Client: The target is the bacterial transcription elongation factor GreA: MVKLIVSWESLQRRREELEELVTKKIPQNSKDIAVARSYGDLRENAEFKAAKEMQSVLMRRKGELELMLSHAQGTDFREVDASRVGAGTVVELEPVGTDGAPLRYTILGAWDSQPEEGIISYQTVVAQALIGHEVGEELDLALDGGQIARMRVTSITPYAAPTGT

The starting binder is: SKIEKLEKKLEELKKEMKENEKKMKRLEKLLERLEKRNGDSKTAKRLIKAIKYELMMLGFEQIMINDMIDFVEYEIFELSEEEEEEEEENQ

Modelled complex:
């Protein structure tokens, strides 16, 4: 079974979120349903309807978190070989033969994408095109919006994870 | 084509935004009913807090979706203008 590679921090956040959901939020919601149900013979009350709607919300979030966690494997990217582009590297590129701004990508795990910050998952088309290249190599990159740019790799450095694990 | 792919992505984003809006409206109605009926109940207060938190989360998602829509719409506009300029220059 192929697992998604994610940062250790992302994995821990998702695990903590699931734990809070299962041990605190869902049980409290069950109590709220029971209390709202006890308010009388007529069941059209706002508290009961709201508690049932929140039950649906919480159960959906639980299922989503369980599915995500079942397919994930954590890493802290510590032993990255930065001689080539790979997951856990920061890659800088410059345009070749055309006007354009230099590009910088940080390639991380499947849950780590922040495109506006230049952080992309190793699964993206751009990252897959970059992986394996060395400093000095040129390649065509397909950017957002379908633009194709000729770029040269100018720098590959290890990603510096935040302190700790 | 590039524009066709972007238009398909745009449709998907707009659909997601509509679904998000439906969830928010449903929760907003429930919140109004809770606040009008009885603000003193401990159960009502917890539900109000939980619903407000979910509405906040949906609001952040709505902003992010709208930003993506604006970006895709602008990209489509730019590509369409480039095609029109090339056609006029070739006349």
């Amino acid at each position: 079974m192929v697992k998604l590679i994610v940062s250790w921090e992302s994995l821990q956040r998702r695990r903590e979120e699931l734990e809070e959901l299962v041990t605190k939020k869902i049980p409290q919601n069950s109590k709220d349903i029971a209390v709202a149900r006890s308010y009388g013979d007529l069941r059209e009350n706002a508290e009961f309807k709201a508690a049932k709607e929140m039950q649906s919300v919480l159960m959906r979030r639980k299922g989503e978190l369980e599915l995500m966690l079942s397919h994930a494997q954590g890493t802290d990217f510590r032993e990255v070989d930065a001689s080539r582009v790979g997951a856990g590297t920061v890659v800088e590129l410059e345009p070749v033969g055309t006007d354009g701004a230099p590009l910088r990508y940080t390639i991380l795990g499947a849950w780590d994408s922040q495109p506006e910050e230049g952080i992309i998952s190793y699964q993206t088309v751009v990252a897959q095109a970059l992986i394996g290249h060395e400093v000095g190599e040129e390649l065509d990159l397909a950017l957002d919006g379908g633009q194709i740019a000729r770029m040269r790799v100018t720098s590959i450095t290890p990603y510096a994870a935040p302190t700790g694990t | 084509s590039k524009i066709e792919k972007l238009e398909k992505k745009l449709e998907e984003l707009k659909k997601e935004m509509k679904e998000n809006e439906k969830k928010m409206k449903r929760l907003e109605k429930l919140l109004e009913r809770l606040e009008k009926r009885n603000g003193d109940s401990k159960t009502a207060k917890r539900l109000i807090k939980a619903i407000k938190y979910e509405l906040m989360m949906l609001g952040f998602e709505q902003i992010m979706i709208n930003d993506m829509i604006d970006f895709v719409e602008y990209e489509i506009f730019e590509l369409s203008e480039e095609e029109e300029e090339e056609e006029e220059e070739n006349q």

Consultant: Every structure and binding change here is a computer prediction, not a measurement.

Client: The first round is L30E. The binder's Leu30, in helix 1, rests against the target's Lys49 and Glu53. Does the swap strengthen binding?

Consultant: No, predicted binding gets much weaker, and the model cannot place the binder reliably. Glutamate probably costs a hydrophobic contact while bringing negative charge near the target's Glu53. The starting design remains the incumbent.

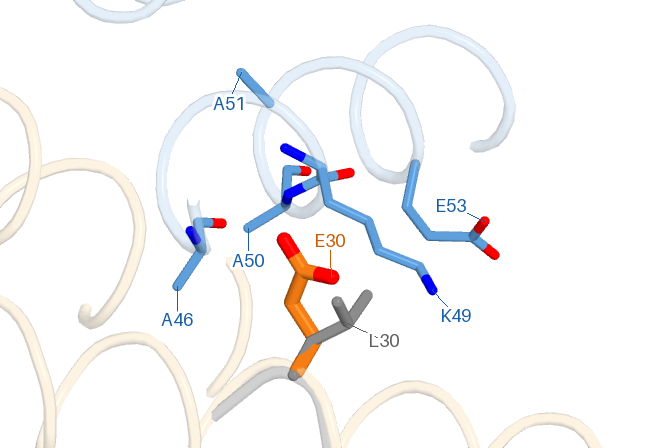
L30E beside the target's Lys49, Ala50 and Glu53, with the old side chain gray, the new one orange and target residues blue. Dashes in these pictures mark polar contacts in a single prediction; the text counts only contacts that most of the models share.

Client: The binder's Lys23, also in helix 1, sits near the target's similarly charged Arg60. Say whether K23E hurts or helps.

Consultant: It is predicted to help, and joins the incumbent. Glu23 only grazes the target's Val57 and Arg60, so relief of repulsion is the likely reason. The binder also shifts: its Ile51 eases off the target's Met54, and its Glu61 forms a salt bridge with the target's Arg61, though near the target's Glu64.

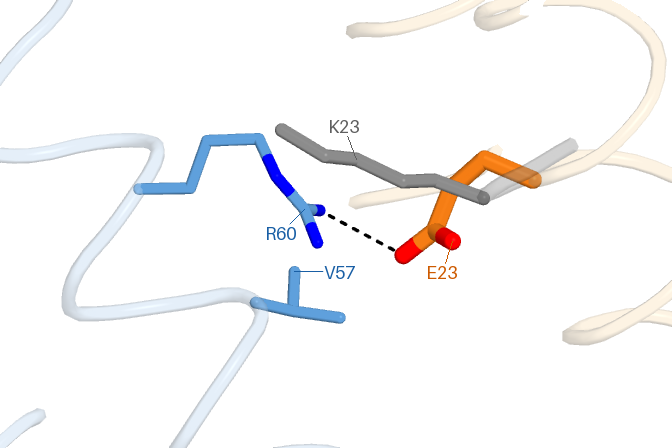
K23E with the target's Val57 and Arg60.

Client: In helix 2, the binder's Ile63 leans on the target's Pro115. Quick check on I63Y: gain, loss or wash?

Consultant: A predicted loss, so Ile63 stays. Tyrosine makes no lasting target contact, perhaps because its ring cannot fit where the compact isoleucine does.

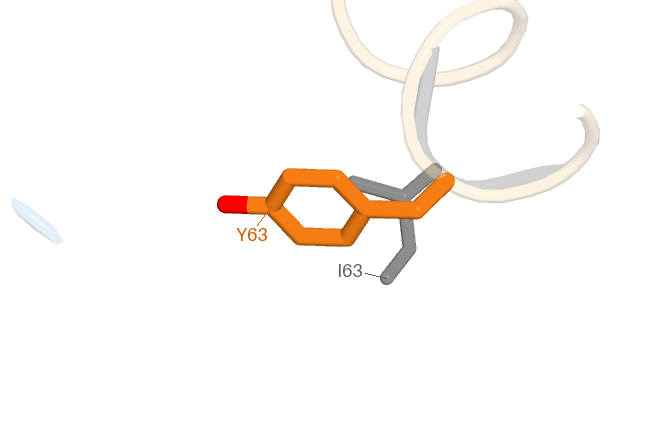
I63Y, with no target residue near enough to draw.

Client: The binder's Leu30 now lies against the target's Lys49, Ala50 and Glu53. With L30F, would the binder hold on more firmly?

Consultant: No, far less firmly in the prediction, with no dependable binding arrangement. Phenylalanine is hydrophobic too, so this spot seems to need leucine's size and shape as well. We keep Leu30.

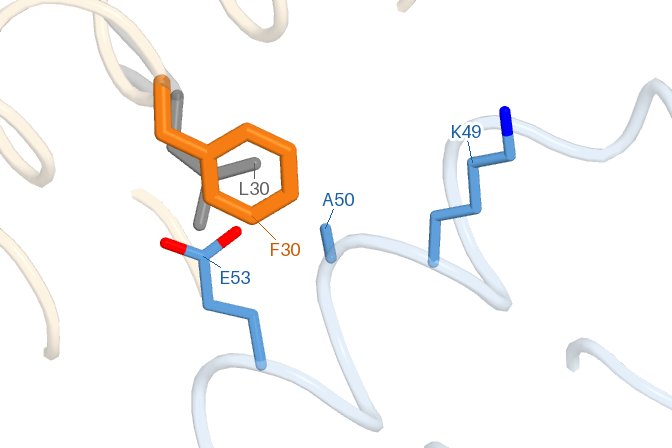
L30F with the target's Lys49, Ala50 and Glu53.

Client: In helix 2, the binder's Glu54 touches the target's Met54 and Val57 and forms a salt bridge with its Arg61. The binder's Phe60 has no consistent target contact. Do E54D and F60V together strengthen binding?

Consultant: No, computed binding gets much weaker and the placement becomes uncertain, so both are dropped. Aspartate may be too short for the bridge, or Phe60 may support the binder's fold. This round cannot separate them.

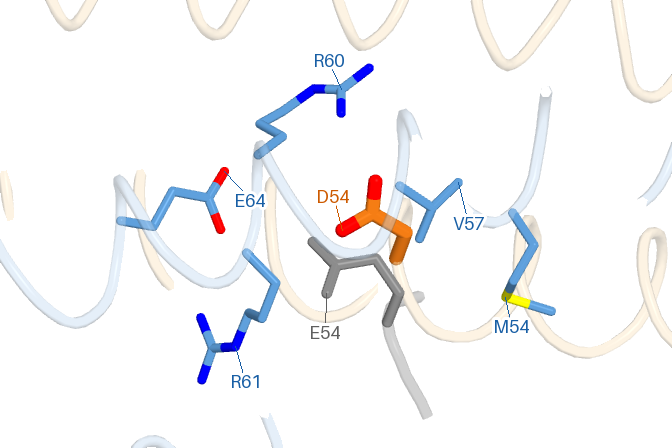
E54D with the target's Met54, Val57 and Arg61.

Client: Next come L47M, I51A, L58F and F71H, all in helix 2. The binder's Leu47 sits against the target's Glu47, Ala50 and Ala51. Ile51 brushes the target's Ala50 and Met54, Leu58 brushes its Arg61, and Phe71 rests on its Gln128. Does the set hurt or help?

Consultant: It hurts predicted binding and is discarded. Met47 keeps only the target's alanines, Ala51 skims its Met54, and Phe58 skims its Val57, Arg60 and Glu64. His71 meets the target's Gln123, adding a backbone hydrogen bond. Helix 1 gains polar contacts, but the binder's Leu30 and Ala44 lose the target's Glu53 and Glu47, respectively. Looser packing may outweigh the gains, though no single swap can be blamed.

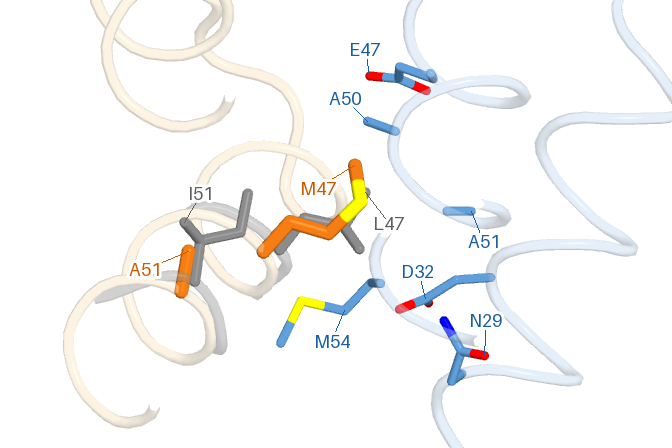
L47M and I51A with the target's Glu47, Ala50, Ala51 and Met54.

Client: The binder's Ser41, in the loop between the helices, hydrogen-bonds to the target's Glu47. Is S41K a gain, loss or wash?

Consultant: A wash in the model, so serine stays. Lysine only grazes the target's Tyr39 and Glu47, while the binder's Ile51 regains the target's Met54. The hydrogen bond seems dispensable, or its loss is offset.

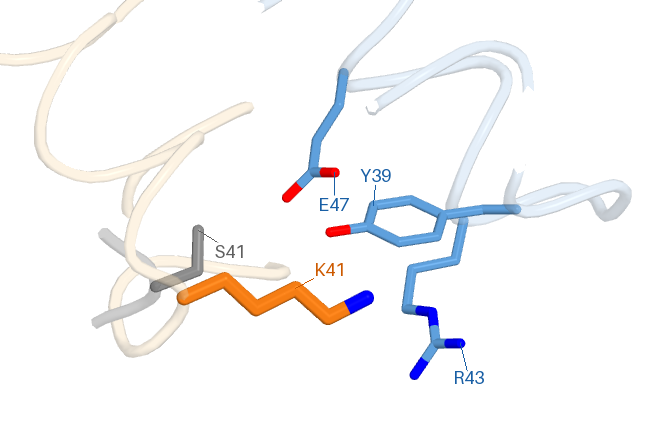
S41K with the target's Tyr39, Arg43 and Glu47.

Client: The binder's Met57, in helix 2, lightly contacts the target's Glu17 and Arg61. Would M57L give a firmer hold?

Consultant: No, the expected hold is weaker, and Met57 stays. Leucine settles against the target's Arg61 but misses its Glu17. Methionine's reach may matter, but the contacts don't clearly explain the drop.

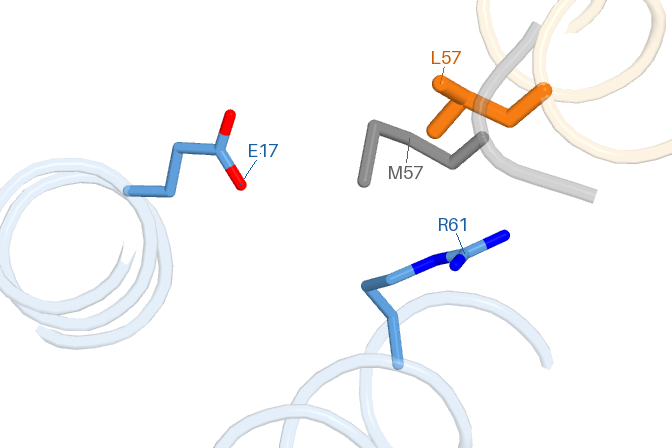
M57L with the target's Glu17 and Arg61.

Client: Now L30K, R33Q, T43H and R46N. The binder's Leu30 contacts the target's Lys49, Ala50 and Glu53, and Arg33 sits near that same lysine. In helix 2, Thr43 touches the target's Asp32, while Arg46 bridges to that aspartate and lies along the target's Gln28. Do these strengthen binding?

Consultant: No, predicted binding gets far weaker, with no trustworthy placement, and none is kept. Replacing Leu30 is a suspect given the earlier rounds, but losing Arg46's salt bridge could also contribute.

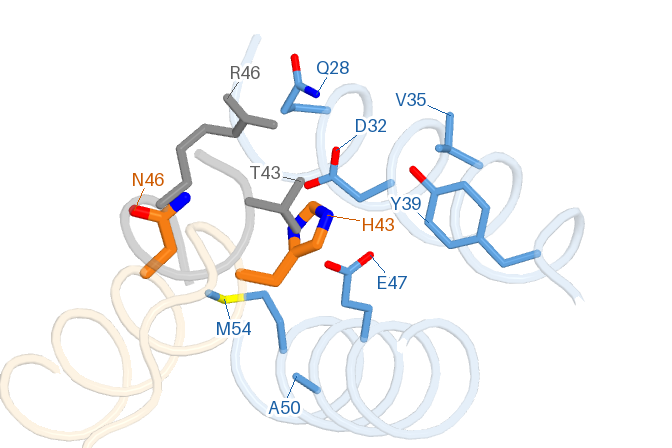
T43H and R46N with the target's Gln28, Asp32, Val35 and Glu47.

Client: The binder's Glu61, in helix 2, pairs with the target's Arg61 near the target's Glu64. Say whether E61D hurts or helps.

Consultant: It helps in the prediction and enters the incumbent. Aspartate keeps both the salt bridge and the nearby like charge, so the contacts don't explain the gain. A shorter side chain might lose less freedom on binding.

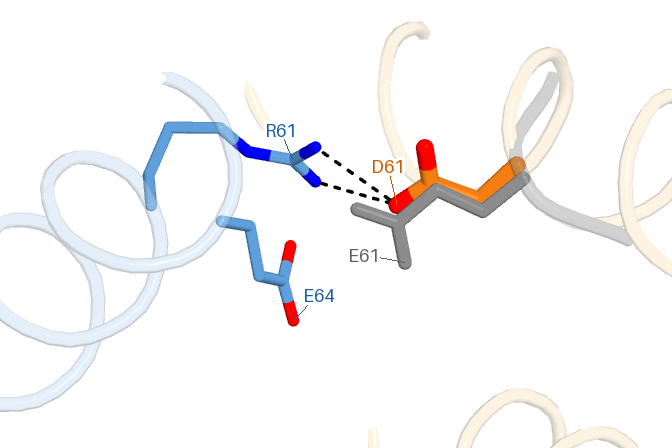
E61D with the target's Arg61 and Glu64.

Client: Consider N38L, T43I, A50L and M64I. The binder's Asn38, ending helix 1, touches the target's Glu47. In helix 2, Thr43 meets the target's Asp32, Ala50 just reaches its Met54, and Met64 lies against its Met68 and Trp111. Gain, loss or wash?

Consultant: A predicted gain, and all four carry forward. Ile43 spreads across the target's Asp32, Val35, Ala36 and Glu47, and Leu50 reaches its Lys25, Met54 and Leu58. Ile64 keeps only the target's Trp111, and Leu38 has no stable contact. The binder's Tyr53 and Met57 also settle against the target's Glu17. Fuller hydrophobic packing probably helps, but the credit belongs to the set.

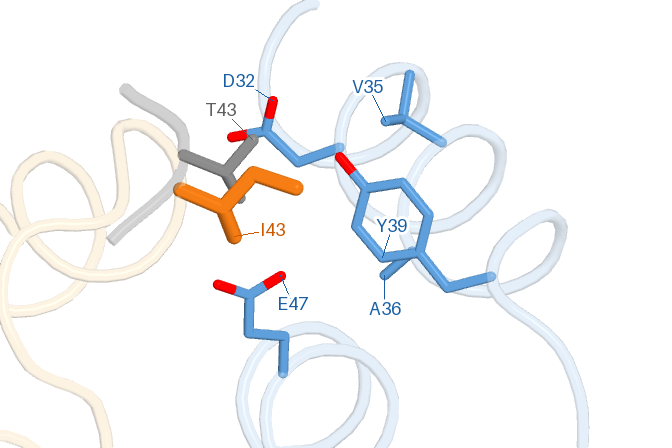
T43I with the target's Asp32, Val35, Ala36 and Glu47.

Client: The binder's Leu34, in helix 1, covers the target's Ala50. With L34A, would the binder hold on more firmly?

Consultant: No, much less firmly by the model's estimate, so leucine stays. Alanine makes no steady contact, and the binder's Ile51, Met57 and Tyr74 lose the target's Met54, Glu17 and Val125, respectively. Leu34 may therefore help seat the whole binder.

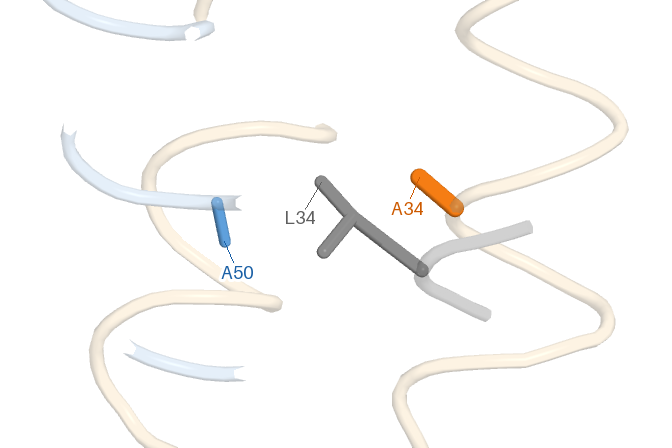
L34A with the target's Ala50.

Client: Next are L47H, M57K, M68Q and F71V, in helix 2. The binder's Leu47 contacts the target's Ala50, Ala51 and Met54, and Met57 its Glu17 and Arg61. The binder's Met68 brushes the target's Gln123, where Phe71 also rests. Do these strengthen binding?

Consultant: No, modelled binding gets much weaker, and the incumbent stands. His47 hydrogen-bonds to the target's Asp32 but leaves its Ala50. Lys57 bridges to the target's Glu17 but sits near its positive Lys25 and Arg61. Gln68 grazes the target's Leu4 and Gln123, and Val71 meets its Gln123 and Thr124. The binder's Leu50 loses the target's Leu58, and Tyr53 loses its Glu17 contact. Together, the new polar contacts probably cannot repay the repulsion and lost packing.

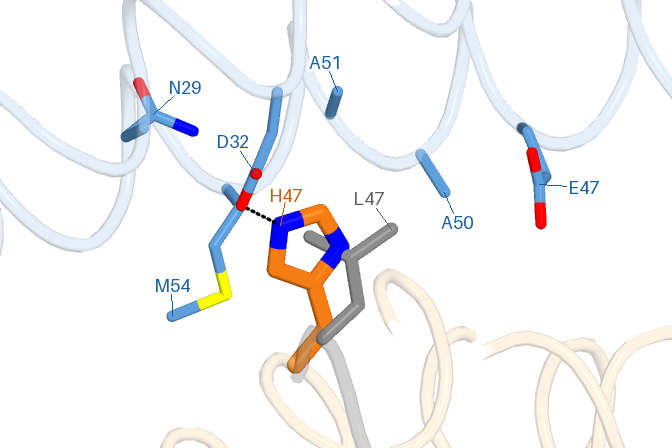
L47H with the target's Asp32, Ala50, Ala51 and Met54.

Client: The binder's Arg46 still engages the target's Gln28 and Asp32, and Tyr53 touches and hydrogen-bonds to the target's Glu17. Does R46Y with Y53N hurt or help?

Consultant: It hurts predicted binding badly, so neither is kept. Tyr46 retains the target's Gln28 but forfeits the salt bridge, Asn53 only skims the target's Lys25, and the binder's Leu50 leaves the target's Leu58. Losing the charge, the ring at position 53, or both could explain it.

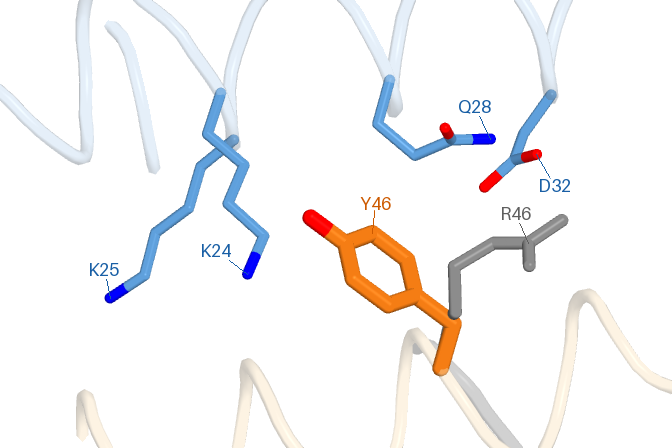
R46Y with the target's Lys25, Gln28 and Asp32.

Client: With the binder's Tyr53 on the target's Glu17 and Phe71 on its Gln123, what about Y53W plus F71L: gain, loss or wash?

Consultant: A computed gain, and both join the incumbent. Trp53 preserves the hydrogen bond to the target's Glu17 and extends over its Leu21, Lys25, Leu58 and Arg61. Leu71 contacts the target's Gln123, Val125 and Gln128. The binder's Leu50 gains the target's Asn29, while Met57 and Tyr74 lose the target's Glu17 and Gln128, respectively. Tryptophan offers a broad nonpolar face plus a hydrogen-bond donor, which plausibly suits this mixed patch, but either swap could drive the gain.

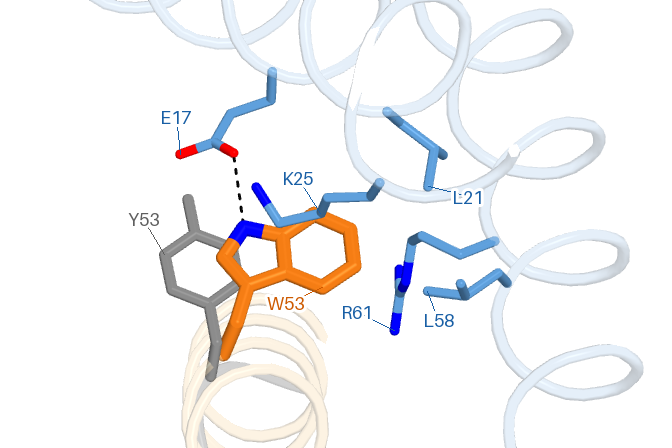
Y53W with the target's Glu17, Leu21, Lys25, Leu58 and Arg61.

Client: The binder's Met68, in helix 2, now has no persistent target contact. Would M68R give a firmer hold?

Consultant: No, the predicted hold is about the same, so methionine stays. The binder's Ile43 picks up the target's Ala36, but arginine finds no lasting partner, which probably explains the indifference.

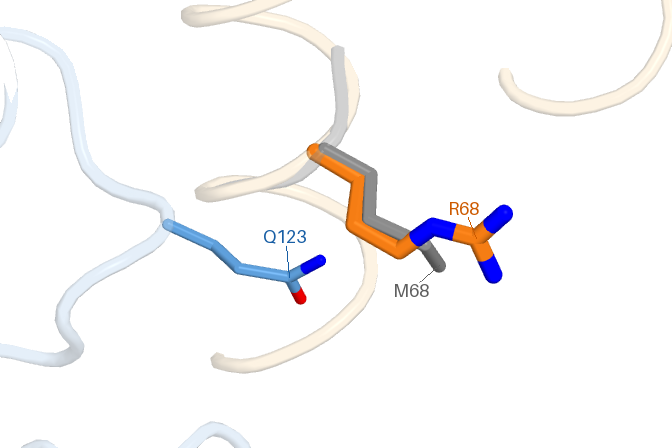
M68R with the target's Gln123.

Client: Which design comes out best overall?

Consultant: The one carrying K23E, N38L, T43I, A50L, Y53W, E61D, M64I and F71L. It is predicted to bind far better than the start, with a confidently modelled interface.

Its sequence is: SKIEKLEKKLEELKKEMKENEKEMKRLEKLLERLEKRLGDSKIAKRLIKLIKWELMMLGFDQIIINDMIDLVEYEIFELSEEEEEEEEENQ

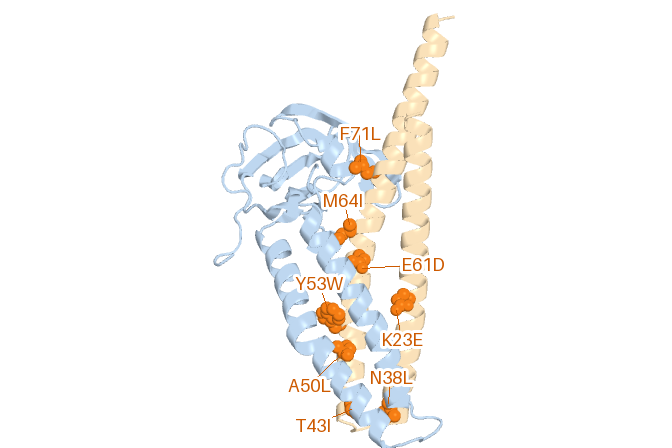
The final complex, with the target pale blue, the binder pale orange and side chains that differ from the start as orange spheres.

Client: What does this target want from a binder?

Consultant: The predictions favor leucines at binder positions 30 and 34 in helix 1, the clearest requirements from single swaps, although Leu30 makes no firm contact in the final model. Helix 2 carries most of the interface. Its Ile43, Leu47, Leu50 and Ile51 lay hydrophobic side chains along the target's helices, Trp53 covers the patch around the target's Glu17 and Leu58, and Ile64, Leu71 and Tyr74 reach the target's Trp111 and Val125. Support for these comes from grouped swaps or contacts alone.

The predictions also favor matched charges: binder Arg26 with target Glu53, binder Arg46 with target Asp32, and binder Glu54 and Asp61 with target Arg61. Glutamate is preferred to lysine at binder position 23, near the target's Arg60. They disfavor charge or an aromatic ring at binder position 30, alanine at 34, leucine at 57 and tyrosine at 63, and suggest caution about trading hydrophobic packing for new polar contacts.